The binder covers a surface where a helix lies beside a strand near the start of the target chain, a mixture of exposed hydrophobic side chains and charged ones. The target is a coil-containing protein from an unclassified Caudoviricetes virus, possibly a single domain of it, and the binder is a nanobody (VHH). Every structure and every change in binding described here comes from prediction, not measurement.

Target sequence: MSNITIKEEFLAGTSFKAAITEARDLSRRMSVAYVEFQFNGVTCNIGQDADLFLAEEDYRDGATRITYA

Starting nanobody: QVQLVESGGGLVQAGGSLRLSCAASGRTFSIFIMGWFRQAPGKEREFVAAIIVSSGSRYYADSVKGRFTISRDNAKNTVYLQMNSLKPEDTAVYYCAAIERPSPSSSSTSDMYWGQGTQVTVSS

Predicted complex (target, then binder):
Amino acid sequence: MSNITIKEEFLAGTSFKAAITEARDLSRRMSVAYVEFQFNGVTCNIGQDADLFLAEEDYRDGATRITYA
Amino acid sequence: QVQLVESGGGLVQAGGSLRLSCAASGRTFSIFIMGWFRQAPGKEREFVAAIIVSSGSRYYADSVKGRFTISRDNAKNTVYLQMNSLKPEDTAVYYCAAIERPSPSSSSTSDMYWGQGTQVTVSS
Repeated sequence: MSNITIKEEFLAGTSFKAAITEARDLSRRMSVAYVEFQFNGVTCNIGQDADLFLAEEDYRDGATRITYA
Repeated sequence: QVQLVESGGGLVQAGGSLRLSCAASGRTFSIFIMGWFRQAPGKEREFVAAIIVSSGSRYYADSVKGRFTISRDNAKNTVYLQMNSLKPEDTAVYYCAAIERPSPSSSSTSDMYWGQGTQVTVSS
């Protein structure tokens, strides 16, 4: 596994759940540590084994940064 | 469908250079994240470099930073990997890969597409 973080942008209209799901899939497919993206001002770093349920909870709770490996 | 055609592999002495090419067809080039992976005998396939075609953002594995450069030619729908200061440890089959950029829908239909692979052999 590379310690690389790839910065991505999702198209307008993408749901948070779709964004973190695709980010985890992309990190797995590319064998990189994280996919980083901005979602409504929230900085997200999502890795290959990220717990998407916890990420959604953090977003709902108003977190400004969400990081799961 | 999407086709990736690689070229440019070969045998080279340590310290030498090679340039790999990967021509993509079947979809609009700008939707891809394009990359290079390599696999040496008995090892897992590993990330080498990637470029987000739309933005030009580039990423490299630590083992190749400063020696390899990924680039693109949008007019030819082609990505390149310039490999300089080659080492015997760089010996591998190099694969071009393409991933469609994430879409707004929850369920992605995008796949990861692979080229046929091209052998790079670096002798001492």

Residues are numbered sequentially along each chain, not by an antibody scheme. At the start, the nanobody's Ile33, Phe37, Phe47 and Ile99 gather around Met30 of the target helix, while its Tyr59 lies along the strand. Its third binding loop, CDR3, reaches both elements. Each design is made from, and compared with, the parent sequence, meaning the best one so far. All mutations are in the nanobody.

## Design 1

Two CDR3 mutations, Ile99 to Val and Pro104 to Thr, greatly increase predicted affinity. Ile99 rests against target Leu26, Arg29 and Met30, and the shorter valine keeps only the two hydrophobic partners. Thr104 meets target Leu11 as the proline did, while the nanobody's Ile33 and Phe47 lose contact with target Met30. These contacts do not explain the gain, and neither mutation can be credited alone. Both enter the parent sequence.

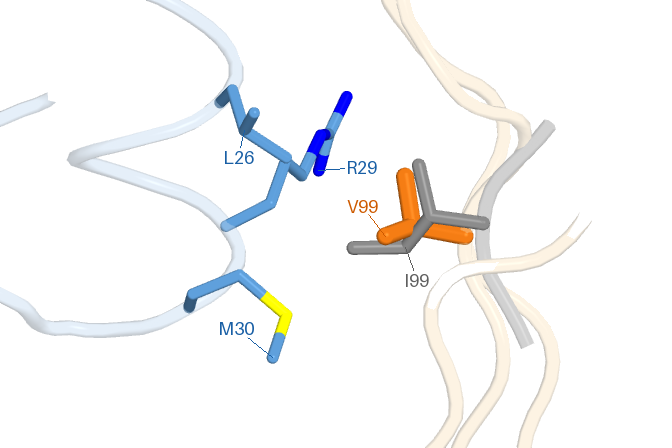
Ile99 to Val, with the old side chain in gray, the new one in orange, and target Leu26, Arg29 and Met30 in blue. The close-ups each come from a single predicted structure, whose polar contacts are dashed; the text goes by what most predictions agree on, which may be fewer bonds.

## Design 2

With Arg101 to Lys and Thr109 to Leu, both in CDR3, predicted binding is greatly reduced. Arg101 forms a salt bridge with target Glu8, whereas lysine touches that residue without pairing with its charge. Position 109 remains marginal: threonine grazes target Asp25, and leucine grazes Glu22, Asp25 and Arg29. The lost bridge is a plausible cause, and the parent sequence stands.

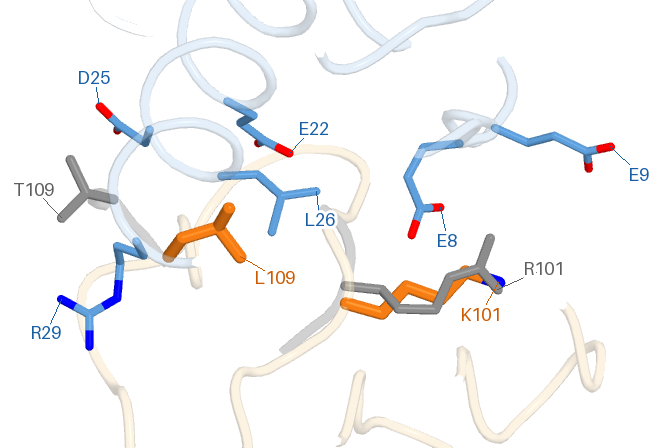
Arg101 to Lys and Thr109 to Leu, with target Glu8, Glu22, Asp25 and Arg29.

## Design 3

Ile52 to Met in CDR2, combined with Arg101 to Lys, is predicted to destabilize the complex. Methionine settles against target Ile6, where isoleucine only skimmed the strand, but Lys101 finds no lasting partner. The nanobody's Pro102 also leaves target Glu8, Phe10 and Leu26. New contacts from its Phe32 and Phe47 apparently fail to compensate, and neither mutation is kept.

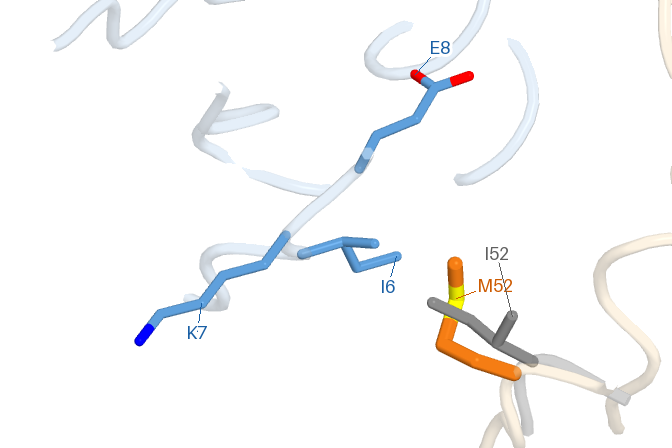
Ile52 to Met, with target Ile6, Lys7 and Glu8.

## Design 4

This design carries Ile33 to Val in CDR1, Tyr59 to Gln in CDR2 and Arg101 to His, and its predicted affinity decreases sharply. In the parent sequence, which is retained, Ile33 contacts target Leu26, and Tyr59 covers target Ile4, Thr5 and Ile6 while hydrogen bonding to the backbone of Lys7. The variant cannot be placed reliably on the target. Losing both an aromatic ring and a dependable positive charge may be responsible.

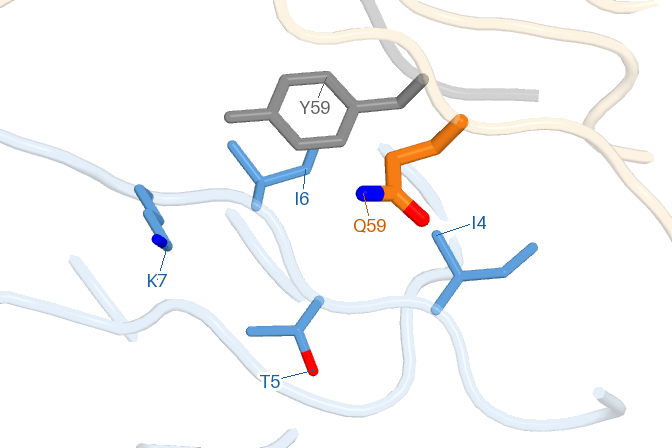
Tyr59 to Gln, with target Ile4, Thr5, Ile6 and Lys7.

## Design 5

Tyr59 to Val, with Ser106 to Ile and Met112 to Trp in CDR3, is predicted to destabilize the complex severely. Before mutation, Ser106 brushes target Glu22 and Met112 lies against target Arg29; afterward, the binding geometry is uncertain. Valine cannot make tyrosine's side-chain hydrogen bond, although the two bulkier CDR3 residues could also contribute. All three are discarded.

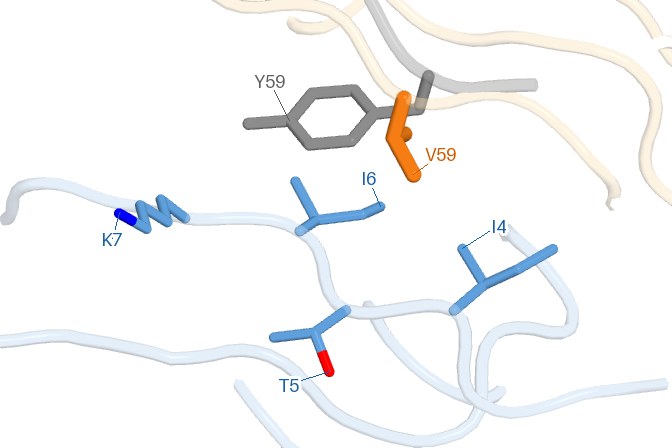
Tyr59 to Val, with target Ile4, Thr5, Ile6 and Lys7.

## Design 6

When Arg101 to Lys accompanies Ser110 to Gly in CDR3, predicted binding is reduced. Lysine again contacts target Glu8 without a salt bridge. The backbone hydrogen bond from Ser110 to target Arg29 also gives way to a faint contact. Either polar loss could matter, and the parent sequence is unchanged.

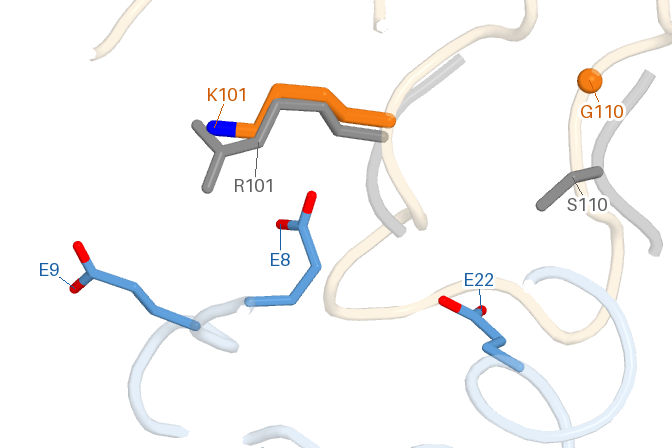
Ser110 to Gly and Arg101 to Lys, with target Glu8, Glu9 and Glu22.

## Design 7

Pairing Arg101 to Lys with Ser105 to Tyr in CDR3 greatly decreases predicted affinity, so neither is adopted. Position 105 has no persistent target contact with either side chain, and Lys101 scarcely reaches target Glu8. This suggests that, in this parent sequence, arginine's longer reach and broad guanidinium group secure a charge pairing that lysine does not replace.

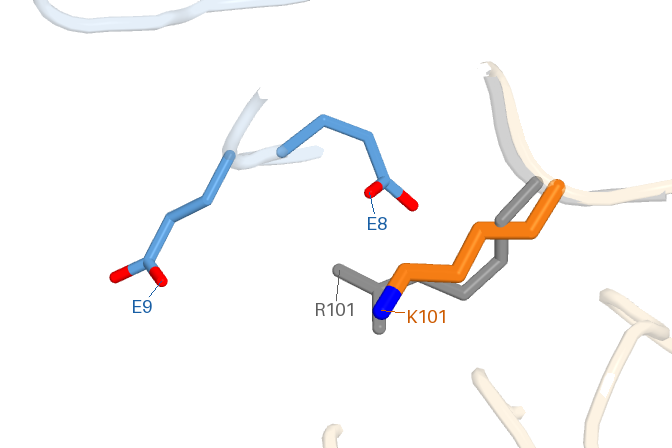
Arg101 to Lys, with target Glu8 and Glu9.

## Design 8

Arg101 to Tyr, Thr109 to Ser and Ser110 to Thr leave predicted binding greatly reduced. No dependable bound arrangement emerges, so the fate of the hydrogen bond to target Arg29 is unknown. Uncharged tyrosine cannot form the salt bridge to target Glu8, which is a likely contributor. The design is set aside.

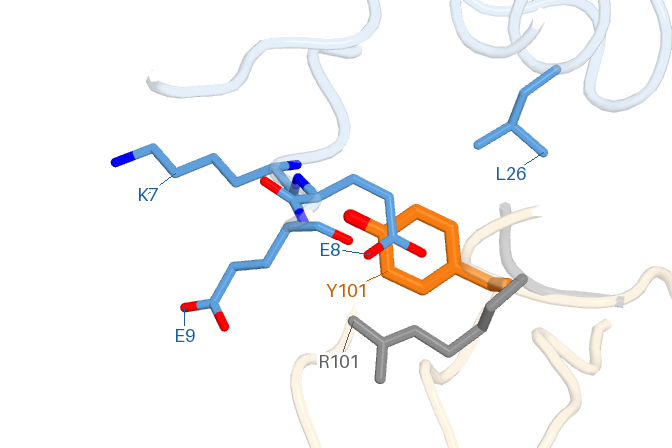
Arg101 to Tyr, overlaid on the parent's pose, with target Lys7, Glu8, Glu9 and Leu26.

## Design 9

Arg101 to Pro and Pro102 to Arg exchange two CDR3 neighbors and are predicted to destabilize the complex strongly. In the parent sequence, Pro102 nestles among target Glu8, Phe10, Glu22 and Leu26. The variant has no trustworthy placement and is dropped. A positive charge nearby seems insufficient, and moving a rigid proline may also reshape the loop.

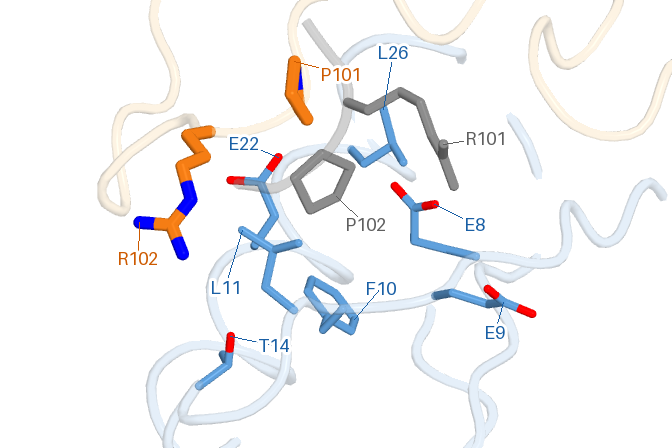
Pro102 to Arg and Arg101 to Pro, with target Glu8, Phe10, Glu22 and Leu26.

## Design 10

With Phe29 to Ser in CDR1, Thr104 to Pro and Ser110 to Gly, predicted affinity decreases. Nanobody position 29 has no regular target partner before or after, and Gly110 preserves the backbone hydrogen bond to target Arg29. However, position 104 loses target Leu11, Val99 loses target Leu26, and Pro102 loses target Glu8 and Phe10. Looser CDR3 packing may outweigh the contacts gained by the nanobody's Phe32 and Phe47. The parent sequence remains.

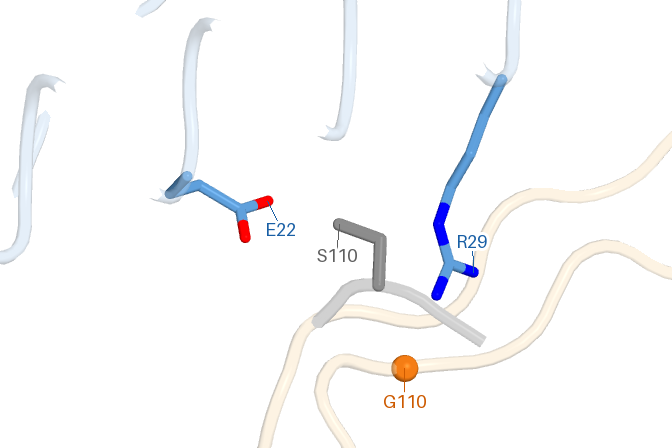
Ser110 to Gly, with target Glu22 and Arg29.

## Design 11

Tyr59 to Phe and Arg101 to Phe together reduce predicted binding greatly and are not kept. The first removes the hydroxyl that can bond to the backbone of target Lys7, and the second removes the charge that pairs with target Glu8. The variant's position on the target is unresolved, and the two effects cannot be separated.

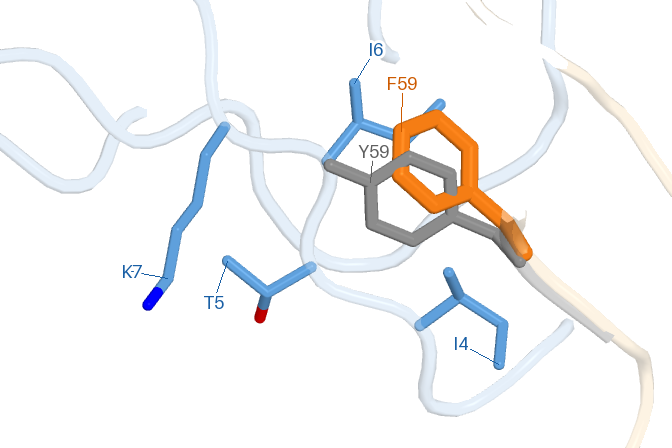
Tyr59 to Phe, overlaid on the parent's pose, with target Ile4, Thr5, Ile6 and Lys7.

## Design 12

With Ile52 to Met, Thr109 to Leu and Ser110 to Gly, predicted binding is improved. Where threonine only grazed target Asp25, Leu109 now lies against Glu22, Asp25, Leu26 and Arg29 of the helix. Leucine can suit such a site because charged side chains also have nonpolar stems. Gly110 retains the hydrogen bond to target Arg29, and Met52 touches the strand only lightly. Elsewhere, the nanobody's Ile33 and Phe47 regain target Met30, its Phe32 replaces Ile33 and Val99 on target Leu26, and its Pro102 leaves target Glu8.

Each mutation has already appeared in a design with lower predicted affinity, so context matters. Glycine's flexibility may let the leucine settle as it did not in Design 2, although that design also altered position 101. All three join the parent sequence.

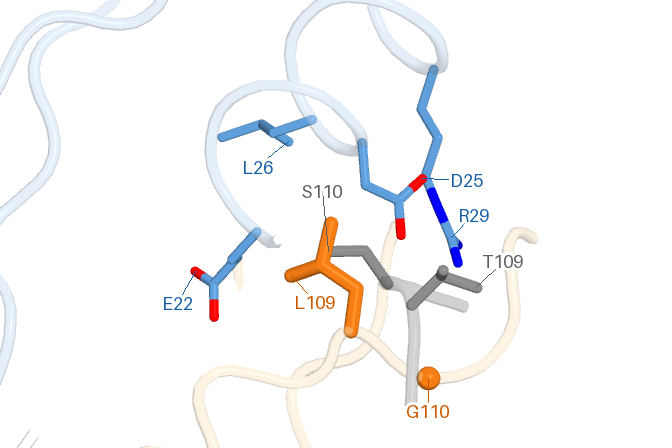
Thr109 to Leu and Ser110 to Gly, with target Glu22, Asp25, Leu26 and Arg29.

## Design 13

Arg101 to Lys, combined with Thr104 to Pro, is predicted to stabilize the complex. In the current parent sequence, Arg101 bridges to both Glu8 and Glu22 of the target. Lysine lies along Glu22 and forms a salt bridge with it alone, while position 104 just brushes target Leu11 either way. The earlier lysine variants made no salt bridge, so the altered loop may now place the shorter side chain near an acidic partner. That could explain why lysine is tolerated, but the contacts do not clearly account for the gain. Both mutations are carried forward.

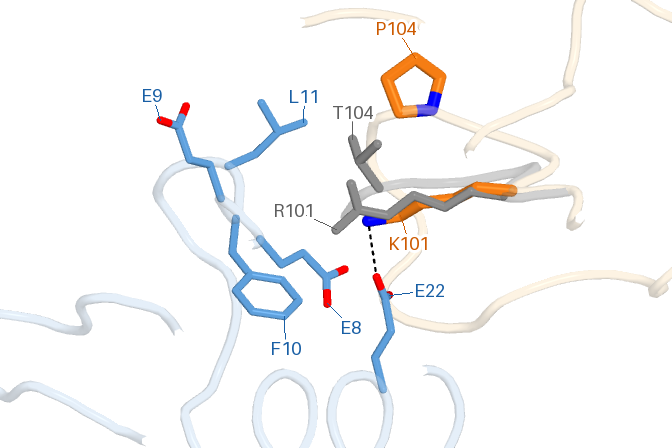
Arg101 to Lys and Thr104 to Pro, with target Glu8, Leu11 and Glu22.

## Design 14

After Ser105 to Phe and Gly110 to Tyr, predicted affinity decreases steeply. Phe105 loses serine's light contact with target Leu11. Tyr110 spreads over target Glu22, Asp25 and Leu26 and makes backbone hydrogen bonds to Asp25 and Arg29, and the nanobody's Ile33 and Tyr59 also gain contacts. Yet Lys101 loses its packing and salt bridge with target Glu22. The bulky ring may displace the lysine, at a cost that added contact cannot repay. Neither mutation is retained.

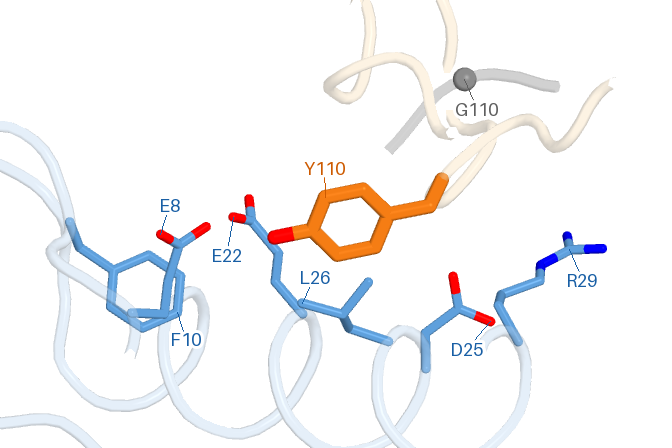
Gly110 to Tyr, with target Glu22, Asp25, Leu26 and Arg29.

## Design 15

Tyr59 to Met and Lys101 to Tyr are predicted to destabilize the complex greatly, and the parent sequence stands. The variant yields no reliable binding geometry. Methionine lacks the ring and hydroxyl that engage the target strand, and tyrosine lacks the charge that pairs with target Glu22, so both attachments probably suffer.

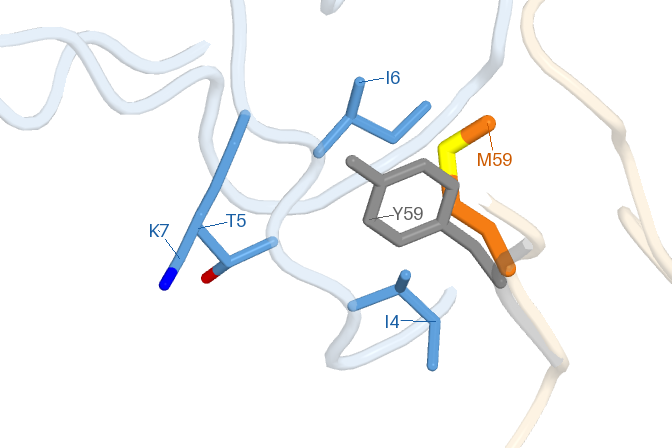
Tyr59 to Met, overlaid on the parent's pose, with target Ile4, Thr5, Ile6 and Lys7.

## Design 16

With Lys101 to Ser and Ser107 to Asp in CDR3, predicted binding is greatly reduced. In the parent sequence, Lys101 pairs with target Glu22 and Ser107 rests on target Ala18; the variant's contacts cannot be assigned with confidence. Removing a positive charge and adding a negative one plausibly disfavors this acidic stretch of helix. Both mutations are discarded.

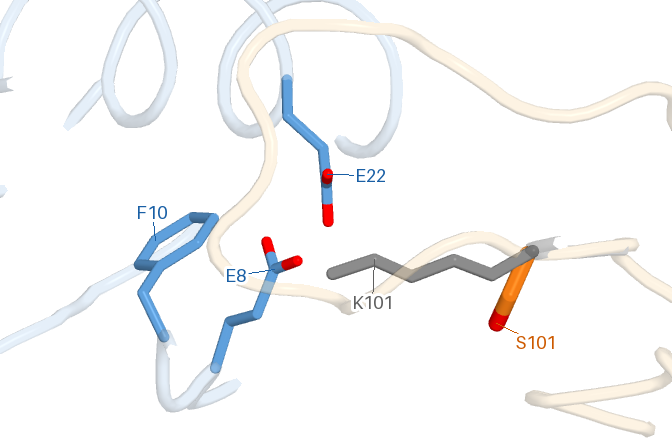
Lys101 to Ser, overlaid on the parent's pose, with target Glu8, Phe10 and Glu22.

## The resulting nanobody

Design 13 is the best overall, with a confidently modelled interface and a predicted affinity far above that of the starting nanobody. It carries Ile52 to Met, Ile99 to Val, Arg101 to Lys, Thr109 to Leu and Ser110 to Gly, with position 104 back to its original proline.

Final sequence: QVQLVESGGGLVQAGGSLRLSCAASGRTFSIFIMGWFRQAPGKEREFVAAIMVSSGSRYYADSVKGRFTISRDNAKNTVYLQMNSLKPEDTAVYYCAAVEKPSPSSSSLGDMYWGQGTQVTVSS

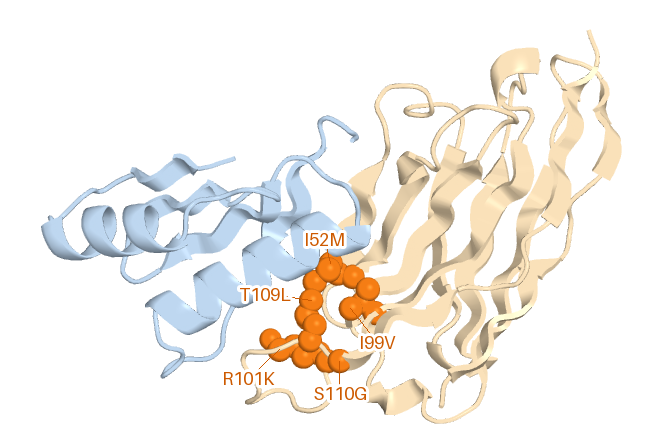
The final complex, with the target in pale blue, the nanobody in pale orange, and side chains that differ from the start as orange spheres.

## What the target favors

The predictions favor a positive side chain at nanobody position 101 that can form a salt bridge with target Glu8 or Glu22. Arginine does so in several backgrounds, whereas lysine does so only alongside Met52, Pro104, Leu109 and Gly110. They also favor leucine at 109 against the helix, next to a small residue at 110 whose backbone bonds to target Arg29.

The rest of the modelled interface is largely hydrophobic. The nanobody's Phe32, Ile33, Phe37 and Phe47 cover the patch around target Leu26 and Met30, its Val99 and Met112 lie against target Arg29, and its Tyr59 supplies a ring and a hydrogen bond to the strand.

The predictions argue against uncharged residues at 101, replacing Tyr59, shifting Pro102, a bulky ring at 110 and added negative charge at 107. Each of these appears only together with other mutations, so its individual cost remains an inference.